# Mutating a minibinder against NikR

The target is the nickel-responsive transcriptional regulator NikR from Alphaproteobacteria.

Target sequence: MIRTTITLDDELAAQLDAYIARSPGGNRSEAIRDLIRRGLAVEPEAQPDQGCFGVVSCAVDQTMPGLARRLREGRQTRHDGMLFHTSIPINHQETIDIVVMKDNFARVSDYAARLFLERGIRHGTAGLIPIDEHHETHAHEDEEPHSHAHLRVRQGF

Starting binder sequence: NSSLEARIYRLLLLAAQIAEESGDEEMREEVKEVFEEFKEGLGEGADEDFYDQFMRRLLELLARRRQ

The predicted pose of the binder on its target:
């Protein structure tokens, strides 16, 4: 166990106090640990098969040999979870790329990590939104009963 | 599925982002190596010792990054 002393300026301390006041059951130390975990993207209760949306973005150097092909192959390999991809040219060499995917936590994280490790990728970010899938059965007088999958955003992983 | 597996993916993603932001080529190559070995081991069947090994490797790698 390591003890660390930090100094907070008045504005940051006020923001932390507001966060603590909104946090159920949390004390100051636990709230700080929670914020550190979130900033480091460490989720102690996450499961690899947890469904989520991934919003993944980066800048791409389109002059890197083979990069565009490898990025395309990475998306095609994961076609079942790919919902959206766009590539926005901002100059003669670079694009801003955005991917939205729906898959489990492990597969979204795998994709994002491989992308960010490519030479020519800069400013990679991945927003992971945990979801639950629920099935409901509907019956109408003029239709056979059928089942629908409904998605709901979870509070956490 | 194991919560340790998910934690390793989180650390891998963090390490990948740090390597990209710092421009540290040595770190980038180390993260790639760890990532590939982790994926290979998952395909061969993973137990708790396997996950603990990779957790330690990632934490050591992150601790060695430049200040």
């Amino acid at each position: 166990m390591i003890r660390t002393t930090i100094t907070l300026d008045d504005e940051l301390a006020a923001q932390l106090d507001a966060y603590i006041a909104r946090s159920p059951g949390g004390n100051r130390s636990e709230a700080i640990r929670d914020l550190i975990r979130r900033g480091l993207a460490v989720e102690p209760e996450a499961q690899p098969d947890q469904g989520c949306f991934g919003v993944v973005s980066c800048a791409v150097d389109q002059t890197m040999p083979g990069l565009a092909r490898r990025l395309r192959e990475g998306r095609q390999t994961r076609h079942d979870g790919m919902l959206f991809h766009t590539s926005i040219p901002i100059n003669h060499q670079e694009t801003i790329d955005i991917v939205v995917m729906k898959d489990n936590f492990a597969r979204v994280s795998d994709y994002a990590a491989r992308l960010f490790l490519e030479r020519g990728i800069r400013h990679g970010t991945a927003g992971l939104i945990p979801i639950d899938e629920h099935h409901e059965t509907h019956a109408h007088e003029d239709e056979e009963p059928h089942s629908h999958a409904h998605l709901r955003v979870r509070q956490g992983f | 599925n194991s919560s340790l597996e998910a934690r390793i993916y989180r650390l891998l993603l963090l390490a990948a982002q740090i390597a990209e932001e710092s421009g540290d080529e040595e770190m980038r190559e180390e993260v790639k190596e760890v990532f590939e070995e982790f994926k290979e081991g998952l395909g061969e069947g993973a137990d708790e010792d396997f996950y603990d090994q990779f957790m330690r490797r990632l934490l050591e790698l992150l601790a060695r990054r430049r200040q």

All structures and outcomes here are computed predictions of the binding interface, not measurements.

## Round 1

On binder helix 2, K32 touches target L117, and F35 lies against target D110, A113, R114 and L117. L61, on helix 3, has no steady contact. Are K32→L, F35→Y and L61→I harmful or helpful?

Prediction: Very helpful, apparently, and this becomes the parent sequence. L32 covers target L117 and R114, while Y35 and binder Y9 both hydrogen-bond to target D110. I61 stays clear. Added nonpolar packing and hydroxyl partners for the aspartate may share the credit.

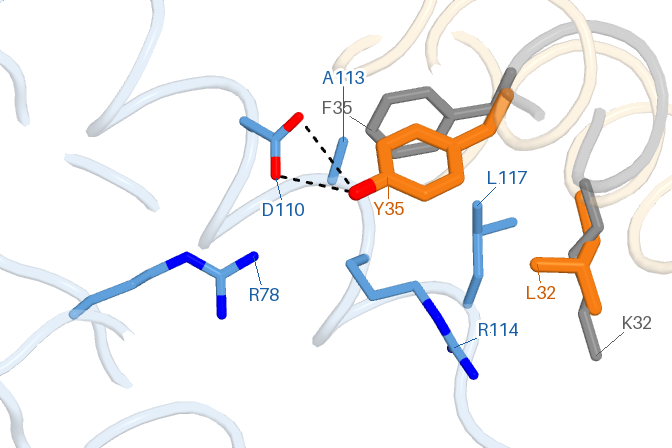
F35→Y and K32→L beside target D110, R114 and L117, with old side chains gray, new ones orange and target residues blue. Here and below, any dashes link polar atoms that lie close in one sampled model; the text follows the consensus of the predictions, so the two can differ.

## Round 2

On binder helix 1, Y9 touches target A106 and S109 and hydrogen-bonds to D110, while L14 touches target L40. Binder E36 now lacks a steady partner. Would you expect Y9→L, L14→I and E36→D to destabilise the complex?

Prediction: Yes, it is likely destabilised. L9 loses target S109 and the hydrogen bond, I14 loses target L40, and D36 finds no partner. Thinner packing along helix 1 is a plausible cause.

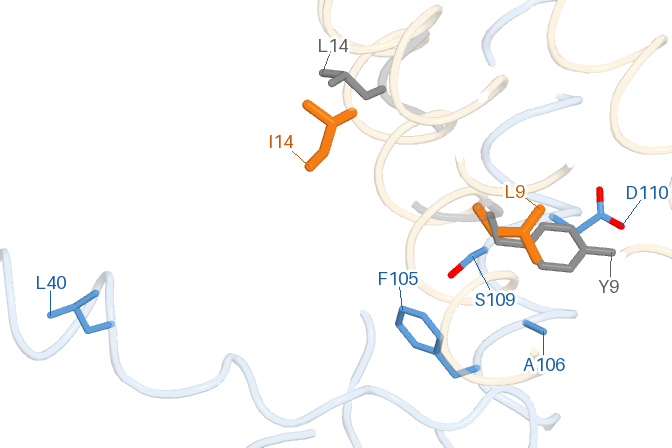
Y9→L and L14→I with target L40, A106, S109 and D110.

## Round 3

Binder E25, on helix 2, forms a salt bridge with target R119. Its neighbour R28 touches target R119 and L117, hydrogen-bonding to the latter's backbone. E25→D, R28→K and E36→D: keep or toss, binding-wise?

Prediction: Toss; modelled binding worsens sharply. D25 keeps the salt bridge and D36 gains one with target R114, but K28 only packs against target L117. Binder Y9 loses target D110, and L13 loses target F116. The shorter side chains may shift the binder, though these contacts don't fully explain so large a drop.

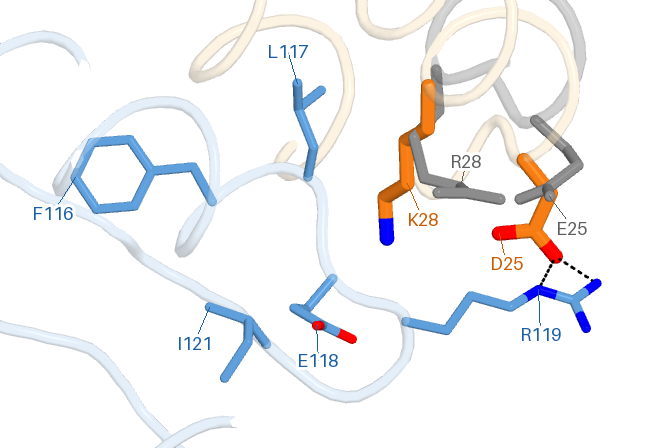
R28→K and E25→D near target L117 and R119.

## Round 4

Near the binder's N-terminus, S2 hydrogen-bonds to target Q47 and touches P48. Binder Y35 bonds to target D110 and lies against R114. What are S2→R and Y35→L likely to do to binding?

Prediction: Likely diminish it. R2 gains a salt bridge with target D49, but L35 holds only target R114, and binder Y9 also loses its bond to D110. Leucine has neither ring nor hydroxyl, so it probably serves this polar patch less well.

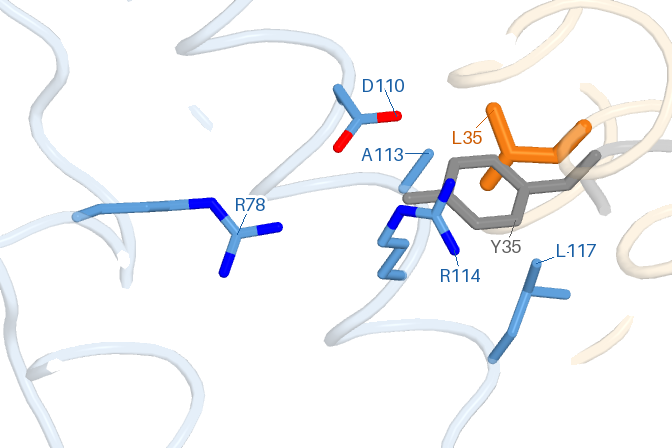
Y35→L with target D110, R114 and L117.

## Round 5

Binder R10, on helix 1, touches target F105 and hydrogen-bonds to the backbone of A41. V31, on helix 2, touches target L117. Is the variant with R10→K and V31→I predicted to be the better binder?

Prediction: No, predicted worse. K10 keeps target F105 and trades the backbone bond for a salt bridge with E43. I31 still touches target L117, and binder Y9 loses its hydrogen bond. The contacts offer no clear cause for the decline.

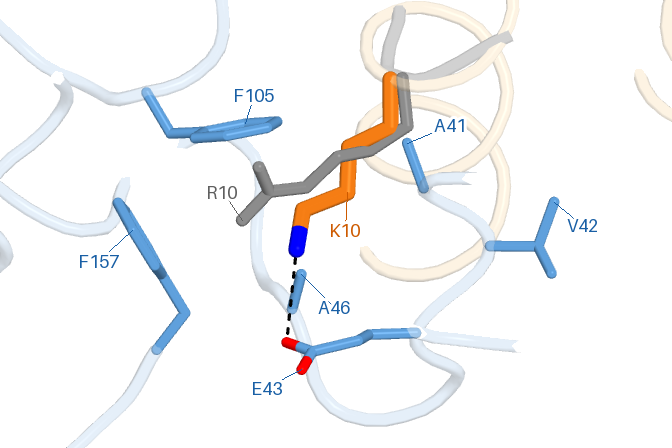
R10→K among target A41, E43 and F105.

## Round 6

Binder S2 sits at target Q47 and P48, and binder R10 at target A41 and F105. Are S2→Y and R10→E harmful or helpful?

Prediction: Harmful, apparently. Y2 only grazes target Q47, and E10 retains just target F105. The reversed charge may be unwelcome near a target loop carrying E43 and E45.

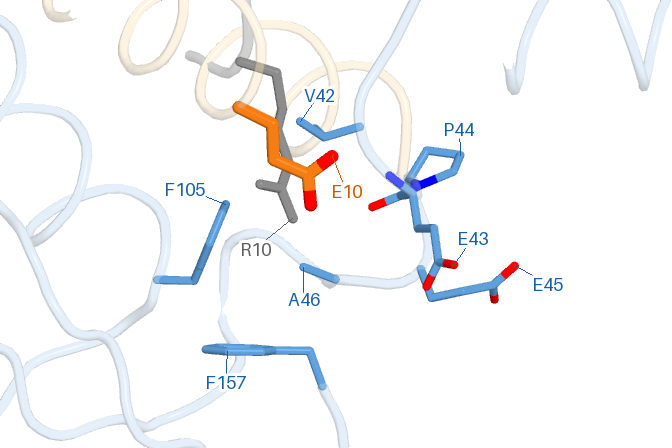
R10→E near target E43, E45 and F105.

## Round 7

At the far end of binder helix 1, E20 touches target R122 and hydrogen-bonds to the backbone of H123. E21 has no steady contact. Would you expect E20→S and E21→Q to destabilise the complex?

Prediction: No, it is likely much more stable, and this becomes the parent sequence. S20 touches target F116 and R122, bonds backbone to backbone with H123, and bonds to the G124 backbone. Q21 touches target H123 and hydrogen-bonds to T125 and the G124 backbone. Binder L13, A16 and Q17 gain packing, although Y9 loses its hydrogen bond. Small serine probably lets the helix approach the target's backbone, where glutamine, unlike glutamate, can donate hydrogen bonds.

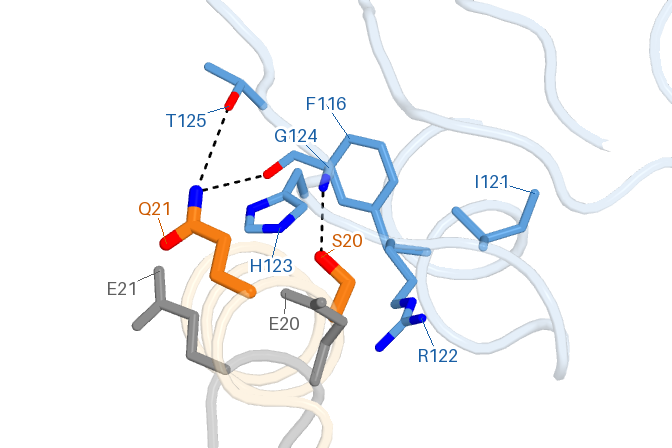
E20→S and E21→Q along target F116, R122, H123, G124 and T125.

## Round 8

Binder Q21 engages target H123, G124 and T125. On helix 2, V31 touches target L117 and K39 forms a salt bridge with target D110. Q21→N, V31→N and K39→Y: keep or toss?

Prediction: Toss; computed binding is far weaker. N21 loses the hydrogen bonds, and binder Q17 loses one to the backbone of target A126. N31 still meets target L117, and Y39 swaps the salt bridge for a hydrogen bond. Asparagine is probably too short at 21 and too polar at 31.

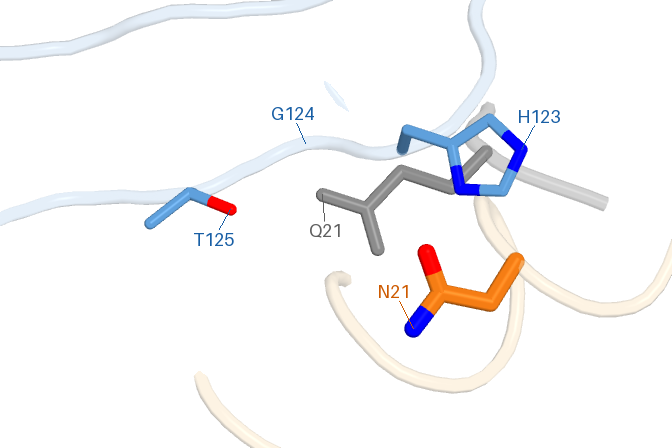
Q21→N beside target H123, G124 and T125.

## Round 9

Midway along binder helix 1, L13 nestles among target S109, A112, A113, F116 and A126. Binder S2 bonds to target Q47, and R10 touches target F105. What are S2→D, R10→M and L13→I likely to do to binding?

Prediction: Likely diminish it greatly. D2 keeps only target P48, and M10 touches target V42 and F105. I13 retains just S109. Isoleucine branches close to the backbone and seems unable to fill leucine's largely nonpolar pocket, though the other mutations may contribute.

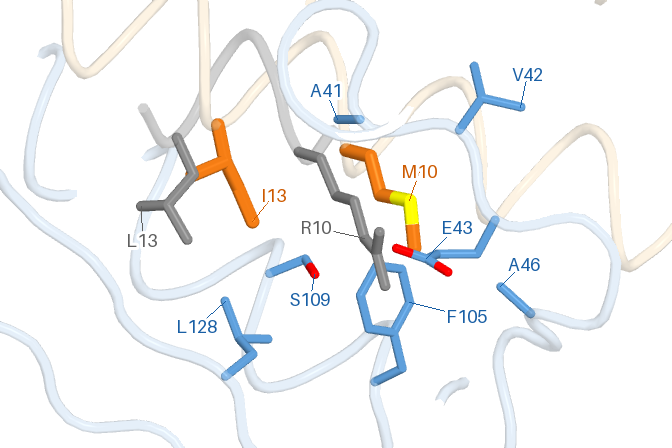
R10→M and L13→I with target V42, F105 and S109.

## Round 10

On binder helix 1, R7 forms a salt bridge with target E45, and A16 lies against target A113 and L117. R66, in the binder's tail, has no steady contact. Is the variant with R7→A, A16→M and R66→N predicted to bind better?

Prediction: No, predicted far worse. No reliable bound arrangement emerges, so new contacts cannot be described. Methionine may be too large for alanine's space, and alanine at 7 cannot form a salt bridge.

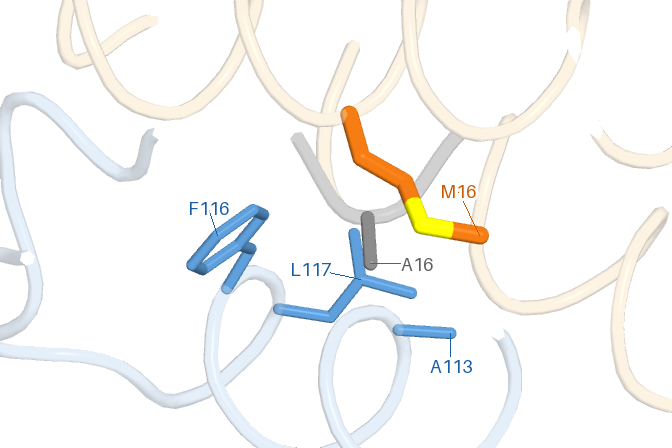
A16→M facing target A113, F116 and L117.

## Round 11

Binder S2 contacts target Q47 and P48, while D52, on helix 3, has no steady partner. Are S2→G and D52→K harmful or helpful?

Prediction: Neither, apparently, so the parent sequence stays. G2 only brushes the target loop, and K52 remains out of contact. Serine's hydrogen bond at this edge seems to add little.

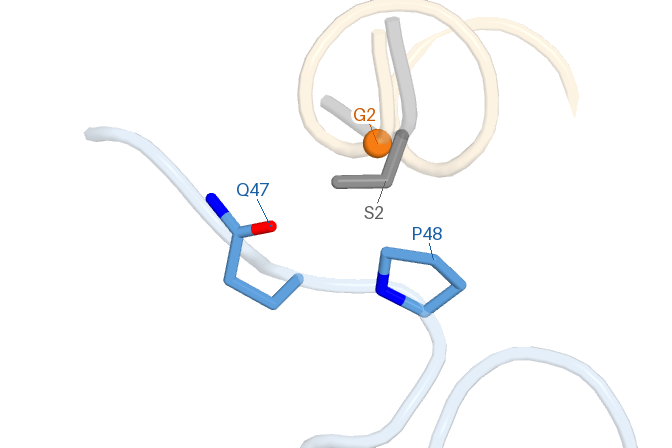
S2→G beside target Q47 and P48.

## Round 12

Binder S3 grazes the target loop from E45 to P48. Binder V31 touches target L117, and Y35 hydrogen-bonds to target D110 while lying against R114 and L117. Would you expect S3→V, V31→H and Y35→F to destabilise the complex?

Prediction: Yes, it is likely destabilised severely. V3 gains target E45, but H31 scarcely meets L117, and F35 loses both L117 and the hydrogen bond. Binder Q21 also loosens its hold. The missing hydroxyl and poorer cover for target L117 may both matter.

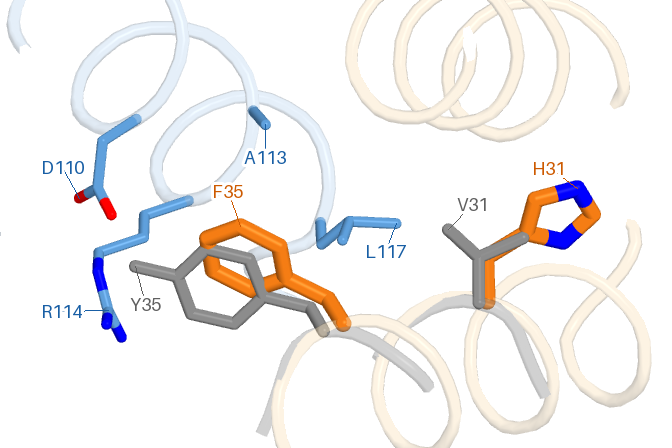
Y35→F and V31→H with target D110, A113, R114 and L117.

## Round 13

Binder S2 bonds to target Q47, while D24, in the loop after helix 1, has no steady contact. S2→G and D24→S: keep or toss?

Prediction: Either; modelled binding is about the same, and the parent sequence is retained. G2 skims target Q47 and P48, and S24 finds no partner. Again, the side chain at 2 looks dispensable.

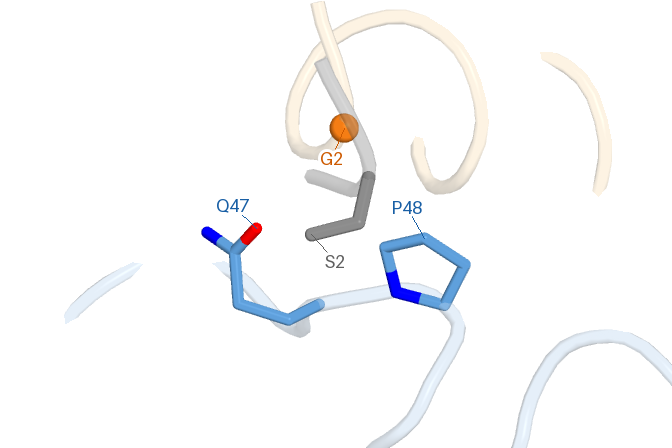
S2→G next to target Q47 and P48.

## Round 14

Binder R28 bonds to the backbone of target L117 and sits close to the like-charged R119. L62, on helix 3, has no steady contact. What are R28→K and L62→I likely to do to binding?

Prediction: Likely nothing, and neither is carried forward. K28 touches target L117 and hydrogen-bonds to the backbones of E118 and I121, while I62 stays clear. These bonds may replace arginine's, suggesting that lysine alone does not explain round 3, although the parent sequence differs.

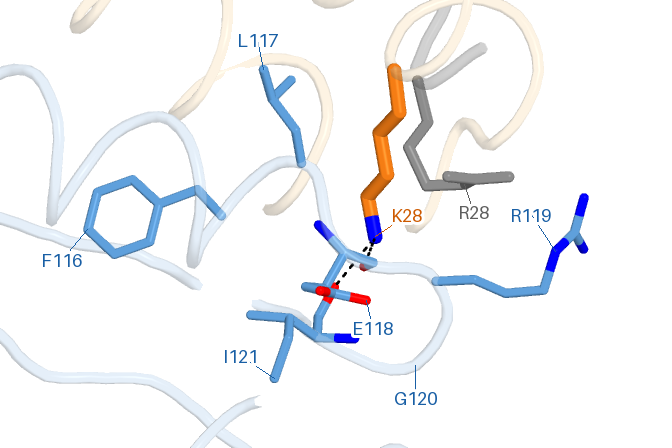
R28→K near target L117, E118, R119 and I121.

## Round 15

Binder A6 tucks against target A46, Q47, P48 and F105, R7 pairs with target E45, and L32 covers target R114 and L117. Is the variant with A6→L, R7→S and L32→K predicted to be the better binder?

Prediction: No, predicted far worse. L6 trades target P48 for V42, S7 touches V42 but loses the salt bridge, and K32 hardly reaches L117. Extra bulk at 6 may displace the target loop, while undoing K32→L gives up nonpolar packing.

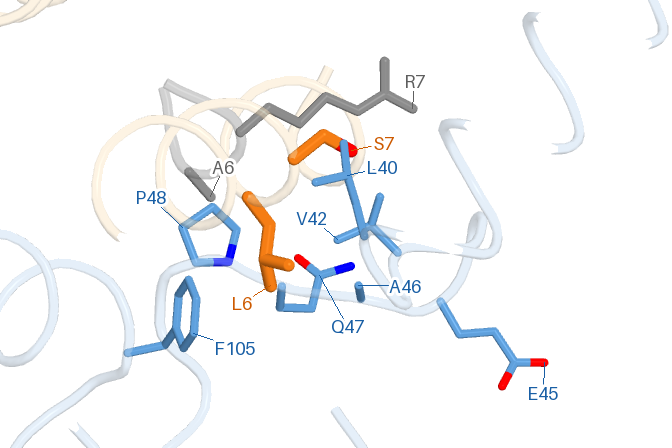
A6→L and R7→S among target V42, E45, A46, P48 and F105.

## Round 16

On binder helix 1, E5 touches target P48, and Y9 spans target A106, S109 and D110. Are E5→D and Y9→M harmful or helpful?

Prediction: Harmful, apparently. The shorter D5 loses its contact, and M9 loses target A106. As in round 2, a nonaromatic residue at 9 seems to cover the target helix less fully.

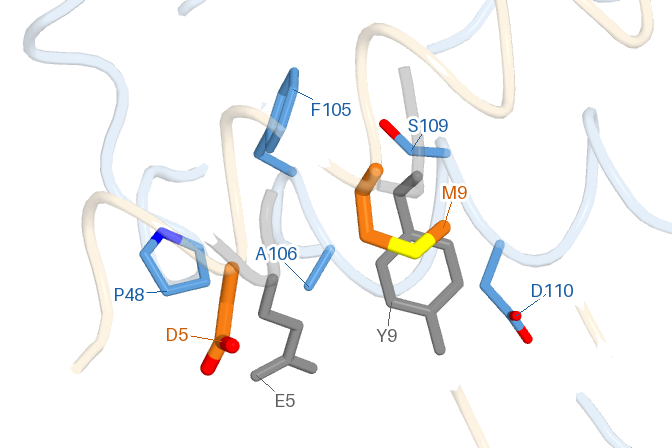
Y9→M and E5→D with target P48, A106, S109 and D110.

## Round 17

Binder A16 faces target A113 and L117, K39 pairs with target D110, and A63, on helix 3, has no steady contact. Would you expect A16→L, K39→I and A63→L to destabilise the complex?

Prediction: Yes, it is likely destabilised severely, with no dependable bound structure. As in round 10, a larger residue at 16 may keep the helices apart. Isoleucine at 39 also cannot form a salt bridge.

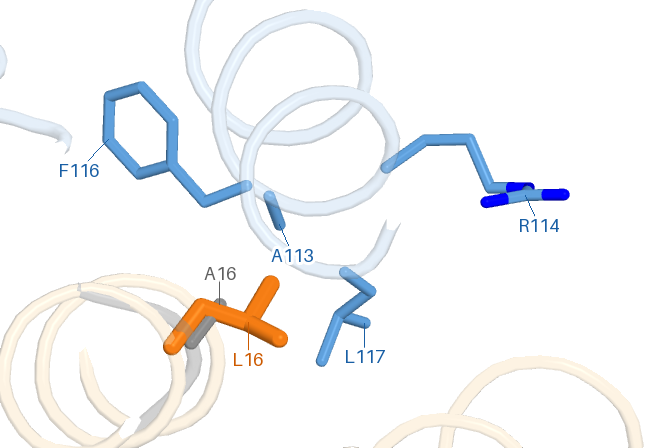
A16→L laid onto the parent sequence's pose, near target A113, F116 and L117.

## What does NikR want from a binder?

The best design comes from round 7 and carries E20→S, E21→Q, K32→L, F35→Y and L61→I. It has a confidently modelled interface and is predicted to bind far better than the start.

Final binder sequence: NSSLEARIYRLLLLAAQIASQSGDEEMREEVLEVYEEFKEGLGEGADEDFYDQFMRRLLEILARRRQ

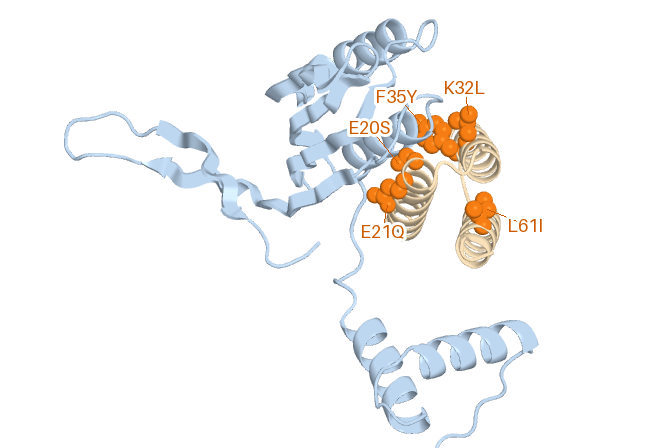
The whole final complex, with the target pale blue, the binder pale orange and side chains that differ from the start as orange spheres.

Because mutations come in groups, individual preferences are inferences. The predictions favor a close nonpolar core over target A113, F116 and L117: leucine at binder 13 and 32, valine at 31 and a small alanine at 16.

Around that core, they favor serine at binder 20 and glutamine at 21 for hydrogen bonds along target H123 to T125. Target D110 is best served by tyrosines at binder 9 and 35 and lysine at 39. Binder A6, R7 and R10 suit the region around target F105 and the acidic loop, while E25 pairs with target R119. Glycine at binder 2 and lysine at 28 can be tolerated.

The predictions argue against bulk at binder 6 or 16, isoleucine at 13, polar residues at 31, a shorter side chain at 21, negative charge at 10 and removal of either tyrosine.